Changing a nanobody against holo-[acyl-carrier-protein] synthase

The target is holo-[acyl-carrier-protein] synthase from Bacillota: MNGSVGMDLAEISRIRKAMENPRFLLEFFTESERAYITARHTPEQSAAGAWAAKEAFSKAVGTGVRGWSLREVEVLHDPLGQPVLRLHGRAAQQFSDYAFSLSISHTDTMAAAVVLAEKQGGK

The starting nanobody, numbered sequentially rather than by an antibody scheme: QVQLVESGGGLVQPGGSLRLSCAASRSTFDFYAVGWYRQAPGKERESVASHRLLSPPTYADSVKGRFTISRDNAKNTVYLQMNSLKPEDTAVYYCTTRSGRSPGPSWGQGTQVTVSS

Modelled complex:
């Protein structure tokens, strides 16, 4: 496998506390992400997974959050309920030659996310 | 645009303490990351302390155990507590922030810290 891997762990209790201020979801998540998160039985668990995914993405690309913002890396779900990444804005432009794979898992206290970033094309 | 104003610098003797403040023009809760950098004469700007939202702070090895970054969201202020200061800590200290919507950091104008006898 020719790729860079990033991983992150998010404490669900810390996400729950951050969500007490509605600016947290507004600042870091798109309308589509917020709609999904708030419709879940356990919104803080879904938010923690998405947060961990955005952080794992920044680690996988190796640049950190530079030249783009976390809202530009969306965590969406396909028809089977699997999490997928969608980039837009500057992130889409900067990483246009990449393919990404995402997996999210939870316990009662932690969300974990792993992102594989594979640079395509341009060779 | 976020405006950042640093204060609290000055002249201090070795072993002394200073607390730097960085007043922000908007809520510090919106910041994905806050940090302090420093630049000594003739040297490149280096990271001193960084604090990403929902993560533990990180520090340069040269300041671990002596410096502490913190935020006060009620006052829209980021702090750097500097203890056990050494002459090699002499530099201009810059506050930096990133929001969840901004592609890059915002910087303050800097505050001078001089550690000398």
């Amino acid at each position: 496998m020719n790729g860079s891997v990033g991983m992150d762990l998010a404490e669900i209790s810390r996400i729950r506390k951050a969500m007490e201020n509605p600016r947290f979801l507004l600042e870091f998540f798109t309308e589509s992400e917020r709609a999904y998160i708030t419709a879940r039985h356990t919104p803080e668990q879904s938010a923690a997974g998405a947060w961990a995914a955005k952080e794992a993405f920044s680690k996988a690309v190796g640049t950190g959050v530079r030249g783009w913002s976390l809202r530009e890396v969306e965590v969406l779900h396909d028809p089977l309920g699997q999490p997928v990444l969608r980039l837009h804005g500057r992130a889409a432009q900067q990483f246009s030659d990449y393919a990404f794979s995402l997996s999210i898992s939870h316990t009662d206290t932690m969300a974990a996310a792993v992102v594989l970033a594979e640079k395509q094309g341009g060779k | 645009q976020v405006q950042l104003v640093e204060s609290g610098g000055g002249l201090v003797q070795p072993g002394g303490s200073l607390r730097l403040s960085c007043a922000a023009s908007r809520s510090t809760f919106d910041f994905y990351a806050v940090g302090w950098y420093r630049q000594a004469p003739g040297k490149e700007r280096e990271s001193v302390a960084s604090h990403r939202l929902l993560s533990p702070p990180t520090y340069a090895d040269s300041v671990k155990g002596r410096f502490t970054i913190s935020r006060d969201n009620a006052k829209n202020t980021v702090y750097l507590q500097m203890n056990s200061l050494k002459p090699e800590d002499t530099a201009v200290y810059y506050c930096t922030t990133r929001s969840g919507r901004s592609p890059g950091p915002s910087w303050g104008q800097g505050t001078q810290v001089t550690v000398s006898s």

All structures and binding effects here are computational predictions, not experimental measurements.

Round 1. The changes are Y32I+S102E. In the binder's CDR1, Tyr32 rests against target Phe28, Trp51, Glu55, Val65 and Leu70 and hydrogen-bonds to Glu55; its CDR3 residue Ser102 only grazes target Trp68 and Ser69. Predicted affinity decreases sharply against the starting design, which remains the running best. The variant cannot be placed reliably on the target. Isoleucine lacks tyrosine's ring and hydroxyl, a plausible cause, though the new glutamate may contribute.

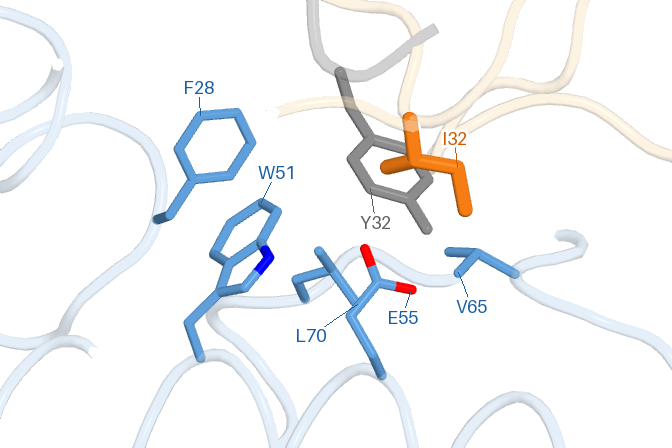
Y32I among target Phe28, Trp51, Glu55, Val65 and Leu70, with the old side chain gray, the new one orange and target residues blue. Dashes in these pictures mark polar contacts in a single prediction; the text counts only contacts that most of the models share.

Round 2. Next comes D30F+G104E. Binder Asp30, in CDR1, forms a salt bridge with target Arg23 but also lies against the like-charged Glu27. Binder Gly104, in CDR3, has no lasting contact. The pair is predicted to boost binding greatly and becomes the running best. Phe30 spreads over target Asn21, Arg23, Phe24, Glu27 and Phe28, while binder Phe29 loses Asn21. The new Glu104 makes a salt bridge with target Arg90. Broader packing, relief of repulsion and the new charge pair could all help, and their shares cannot be separated.

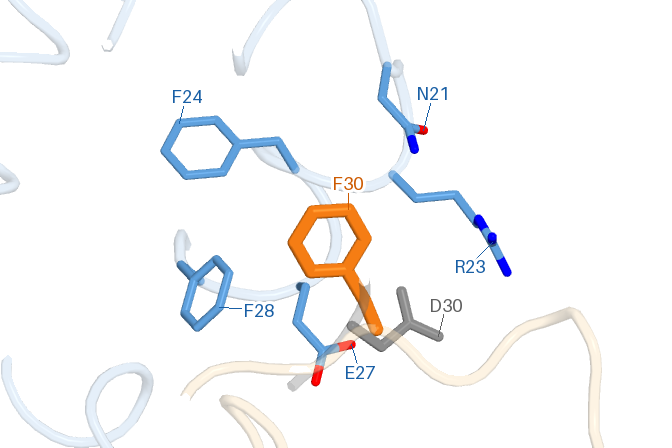
D30F beside target Asn21, Arg23, Phe24, Glu27 and Phe28.

Round 3. Y32I+R101M again alters binder Tyr32, with its hydrophobic neighbors and its bond to target Glu55. Binder Arg101, in CDR3, packs against target Glu27 and Arg71, pairs with Glu27's charge despite Arg71's nearby positive charge, and hydrogen-bonds to Leu26 and Ser69. The variant underperforms badly in silico and is dropped. No dependable bound structure emerges. Both variants carrying Ile32 share this problem, which suggests that the tyrosine is an anchor, although it is never changed alone.

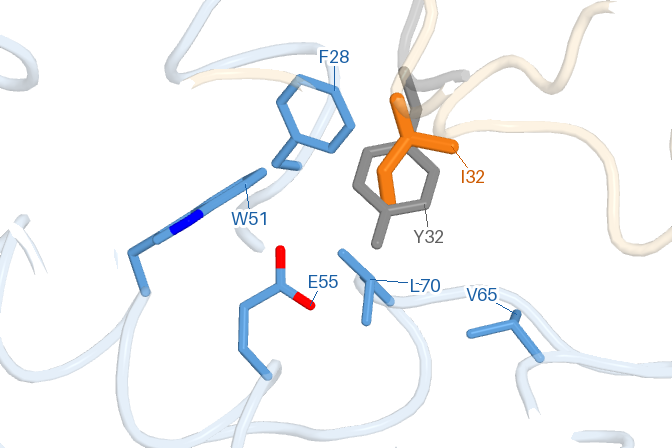
Y32I with target Phe28, Trp51, Glu55, Val65 and Leu70.

Round 4. In L53V+P103L, the binder's CDR2 residue Leu53 starts against target Phe24, Phe28 and Trp51. Its CDR3 residue Pro103 lies on target Gly67, Trp68 and Arg90, with a backbone hydrogen bond to Gly67. The combination is predicted to be deleterious and is not kept. Leu103 preserves proline's contacts, but Val53 reaches only Trp51. The shorter side chain probably underfills this aromatic patch, and new hydrogen bonds from binder Arg98 and Ser99 do not appear to compensate.

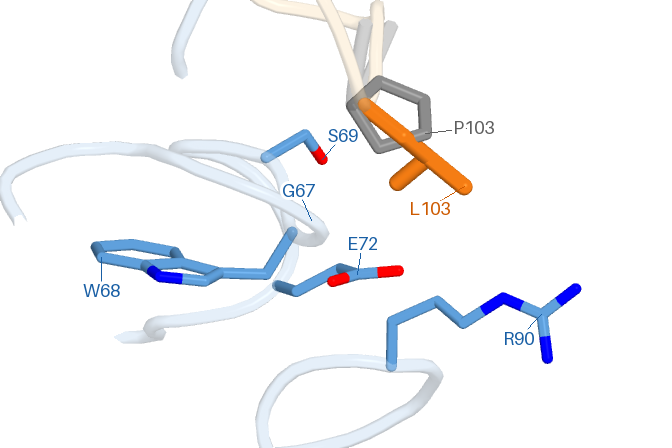
P103L near target Gly67, Trp68, Ser69, Glu72 and Arg90.

Round 5. F30W+S99F enlarges binder Phe30, which covers target Asn21, Arg23, Phe24, Glu27 and Phe28, and CDR3's Ser99, which just brushes target Glu27. Predicted affinity decreases, so the running best stands. Trp30 misses target Phe24, Phe99 finds no stable partner, and binder Gly100 loses its backbone hydrogen bond to target Glu27. Either larger side chain may disturb the fit along this helix.

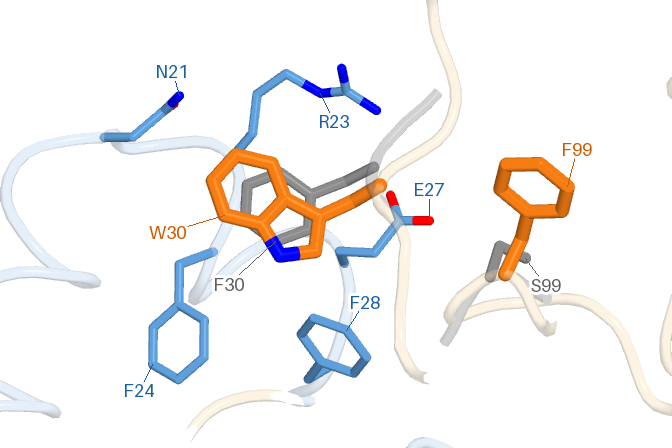
F30W+S99F with target Asn21, Arg23, Phe24, Glu27 and Phe28.

Round 6. G100I+R101G alters neighbors in CDR3. Binder Gly100 hydrogen-bonds through its backbone to target Glu27, Ser69 and Arg71, while binder Arg101 supplies the salt bridge to Glu27 and bonds to Leu26 and Ser69. These changes are predicted to diminish binding severely and are discarded. Ile100 touches target Glu27, Phe28 and Arg71 without the hydrogen bonds, and Gly101 scarcely reaches Ser69. Added nonpolar contact seems a poor exchange for this polar network.

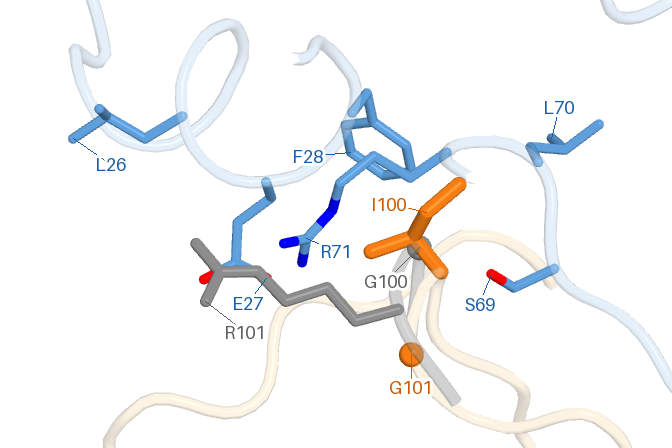
G100I+R101G with target Leu26, Glu27, Phe28, Ser69, Leu70 and Arg71.

Round 7. T28Y+F29Y puts tyrosines into CDR1. Binder Thr28 hydrogen-bonds through its backbone to target Arg23, which binder Phe29 only skims. The pair is predicted to be roughly neutral, and the running best is unchanged. The tyrosines reproduce the same contacts, so these side chains probably contribute little at the edge of the interface.

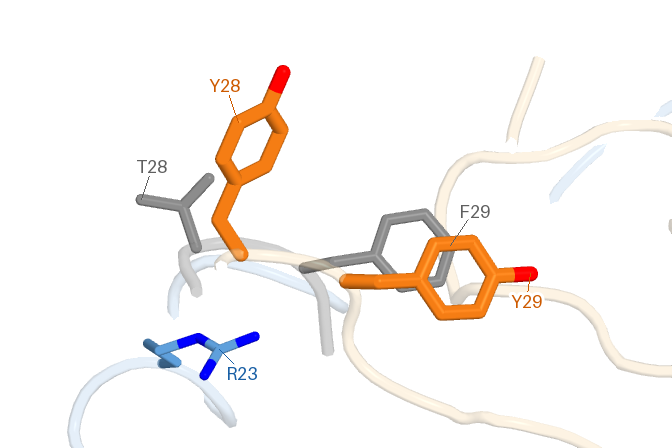
T28Y+F29Y beside target Arg23.

Round 8. The changes are F31A+L54F. Binder Phe31, in CDR1, hardly meets target Phe28, whereas Leu54, in CDR2, packs against target Arg14, Ile15, Phe24 and Trp51. This variant outperforms the running best in silico and replaces it. Ala31 remains marginal. Phe54 keeps leucine's partners, adds target Ala18 and makes a backbone hydrogen bond to Arg14. The ring likely fills this largely hydrophobic site between helices more fully, though Ala31 may share the credit. The gain comes despite binder Arg52 losing its salt bridge to target Glu55.

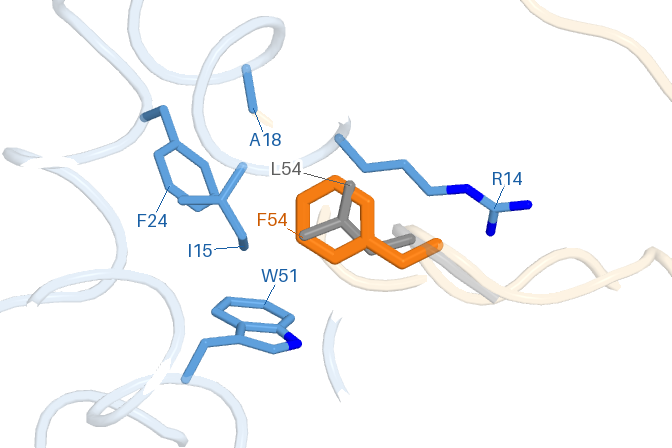
L54F among target Arg14, Ile15, Ala18, Phe24 and Trp51.

Round 9. F30G+F54L replaces binder Phe30, on the target surface from Asn21 to Phe28, and binder Phe54, among target Arg14, Ile15, Ala18, Phe24 and Trp51. Predicted affinity decreases, and both phenylalanines stay. Gly30 only grazes target Glu27 and Phe28, Leu54 holds just Trp51, and binder Pro103 loses its backbone bond to target Gly67. Reduced packing is the likely cost.

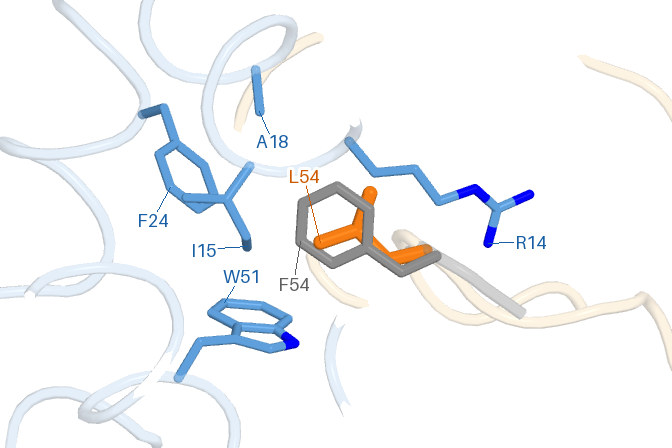
F54L with target Arg14, Ile15, Ala18, Phe24 and Trp51.

Round 10. F54L+R101S pairs the same change in the site around target Ile15 and Trp51 with replacement of binder Arg101, the charged partner of target Glu27. A large loss of binding is predicted, and neither change is carried forward. Leu54 again contacts only Trp51. Ser101 hydrogen-bonds to Glu27 but gives up arginine's salt bridge and packing. Binder Arg52 regains target Glu55, and binder Ser99 and Gly100 add hydrogen bonds, yet these apparently cannot replace what the longer and larger side chains provide.

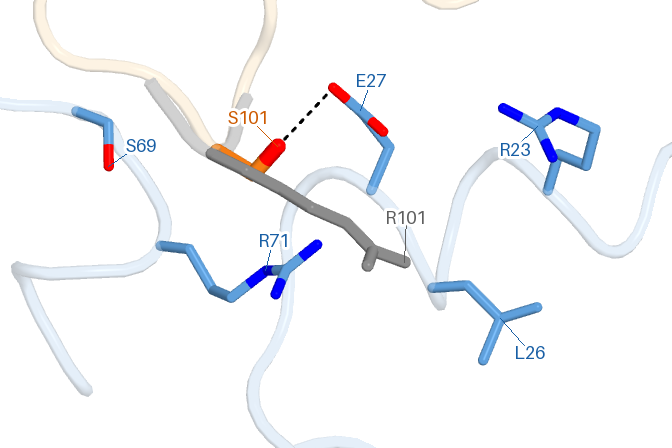
R101S near target Arg23, Leu26, Glu27, Ser69 and Arg71.

Round 11. F30K+S55Y changes binder Phe30, packed around target Arg23 and Phe24, and CDR2's Ser55, in slight contact with target Arg14. The pair is predicted to be strongly deleterious and is set aside. Lys30 touches only target Arg23 and Glu27, bringing a positive charge close to the arginine. Tyr55 reaches target Asp8 and Glu55, hydrogen-bonding to Asp8, while binder Pro103 loses its bond to target Gly67. Repulsion and lost aromatic packing at position 30 may outweigh the new contacts.

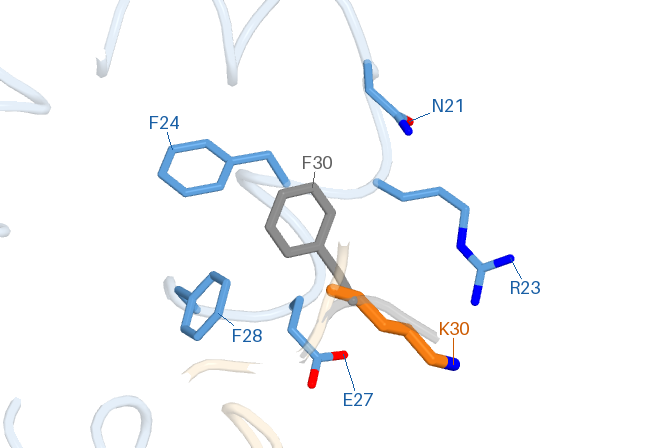
F30K beside target Asn21, Arg23, Phe24, Glu27 and Phe28.

Round 12. F54Y+S102T adds a hydroxyl to binder Phe54, seated among target Arg14, Ile15, Ala18, Phe24 and Trp51, and a methyl to binder Ser102, which brushes target Trp68 and Ser69. Predicted affinity decreases steeply, leaving the running best in place. Tyr54 retains packing only with Arg14 and Trp51 and loses the backbone bond, as does binder Pro103 with target Gly67. Thr102 stays peripheral. The hydrophobic site may have neither room nor a partner for a hydroxyl.

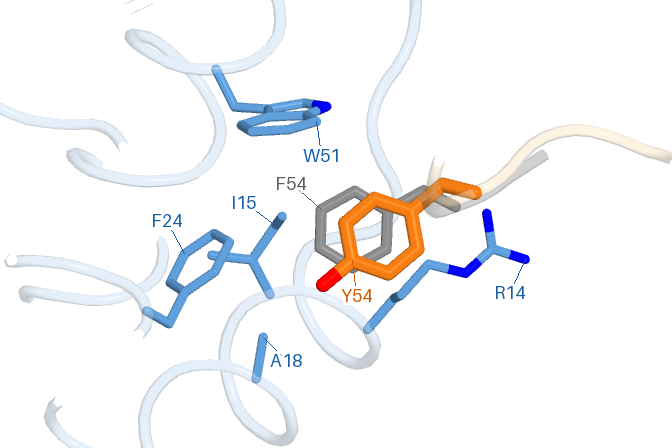
F54Y with target Arg14, Ile15, Ala18, Phe24 and Trp51.

Round 13. In R52H+R98Y, binder Arg52 of CDR2 now has only a glancing contact with target Glu55. Binder Arg98 of CDR3 hydrogen-bonds to the backbone of target Val65, in a loop, close to the like-charged Arg66. The variant underperforms in silico and is not adopted. His52 has no persistent contact, and Tyr98 merely skims Val65. The lost hydrogen bond may matter more than the repulsion removed.

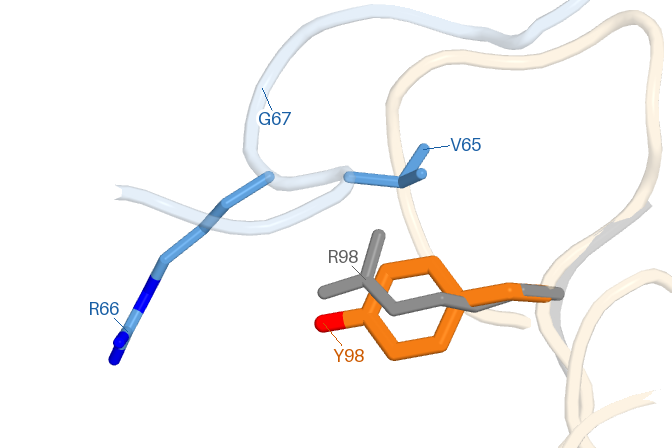
R98Y near target Val65, Arg66 and Gly67.

Round 14. F29E+S102Y alters fringe positions: binder Phe29 lightly touches target Glu27, and binder Ser102 lightly touches target Trp68 and Ser69. The changes are predicted to be beneficial, giving a new running best. Glu29 only grazes target Asn21, and Tyr102 only Ser69. Binder Phe30 loses target Phe28, and binder Pro103 loses both packing and its bond with target Gly67. The contacts do not explain the improvement.

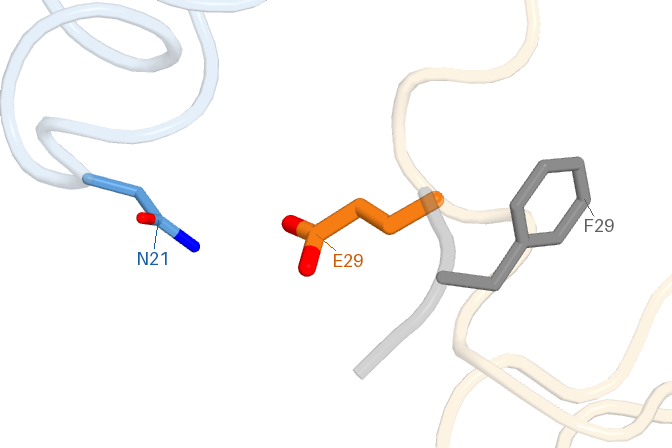
F29E near target Asn21, with the old binder laid onto the new pose.

Round 15. F54E+G100N replaces binder Phe54, in the site lined by target Ile15, Ala18, Phe24 and Trp51, and binder Gly100, whose backbone bonds to target Glu27, Ser69 and Arg71. The pair is predicted to diminish binding greatly and is dropped. The model yields no trustworthy complex. Burying a carboxylate among nonpolar groups is generally costly, and asparagine may crowd the close approach that glycine allows; either could be responsible.

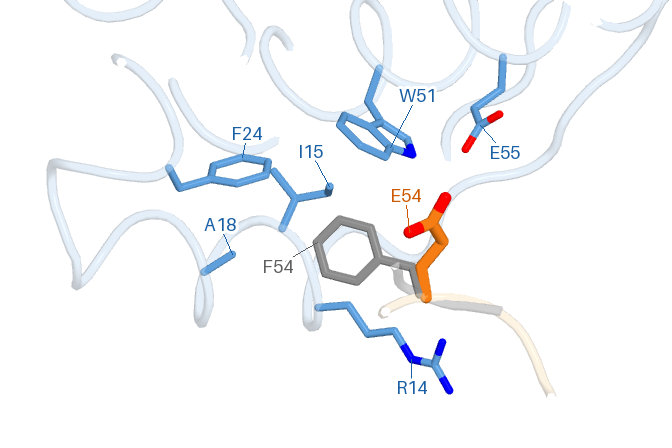
F54E with target Arg14, Ile15, Ala18, Phe24, Trp51 and Glu55, the variant laid onto the earlier design's pose.

Round 16. L53M+P103M substitutes methionine for binder Leu53, against target Phe28 and Trp51, and binder Pro103, against target Trp68 and Arg90. The variant underperforms by a wide margin in silico, so the running best holds. Met53 adds target Phe24 and Met103 adds target Gly67, but binder Gly100 loses its bonds to target Ser69 and Arg71. Proline may hold CDR3 in shape, which would also fit the result with Leu103, though both variants alter position 53 too.

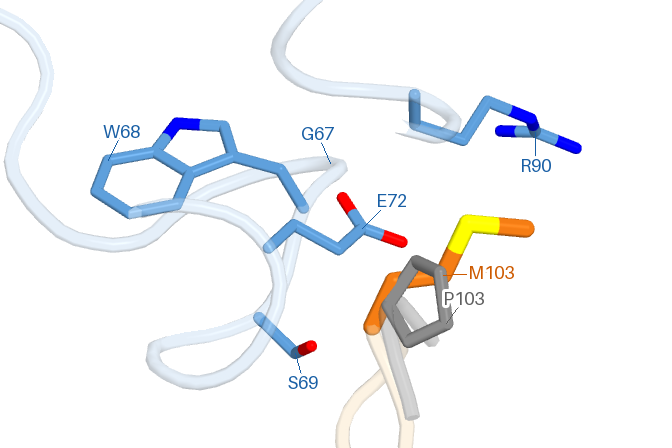
P103M near target Gly67, Trp68, Ser69, Glu72 and Arg90.

The overall best comes from round 14 and carries F29E+D30F+F31A+L54F+S102Y+G104E. It has a confidently modelled interface and far outperforms the starting design in silico.

Its sequence: QVQLVESGGGLVQPGGSLRLSCAASRSTEFAYAVGWYRQAPGKERESVASHRLFSPPTYADSVKGRFTISRDNAKNTVYLQMNSLKPEDTAVYYCTTRSGRYPEPSWGQGTQVTVSS

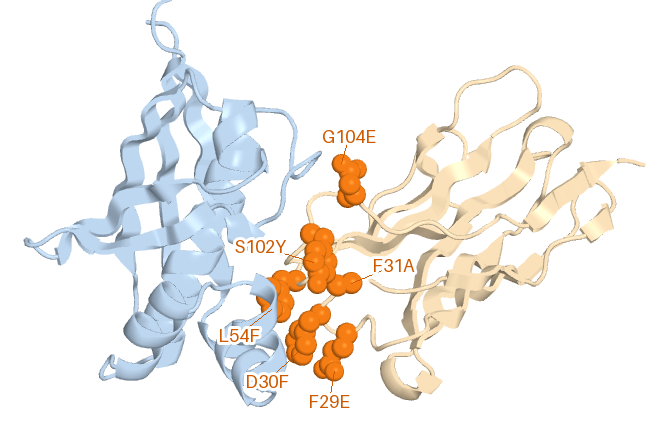
The whole final complex, target pale blue and binder pale orange, with side chains that differ from the start as orange spheres.

The predictions favor hydrophobic packing on this target's helices, though every round pairs its changes, so preferences at single positions are inferences. In the binder, phenylalanine suits position 30, finally against target Ala18, Asn21, Arg23 and Phe24, and position 54, between target Arg14, Ile15, Ala18, Phe24 and Trp51. Binder Tyr32 combines a ring for the patch around target Phe28 and Trp51 with a hydroxyl for Glu55, and binder Leu53 covers the same aromatic pair.

For CDR3, the predictions favor Arg98 reaching the backbone of target Val65, glycine at 100 for close backbone bonding, and Pro103 against target Trp68 and Arg90. They also favor an acid at 104 opposite target Arg90, and the long Arg101 against target Glu27 and Arg71, although its salt bridge is absent from the final model.

The predictions argue against charged, polar or differently sized replacements for binder Phe30 and Phe54, against removing Tyr32 or Arg101, and against extra packing that costs CDR3 its backbone hydrogen bonds.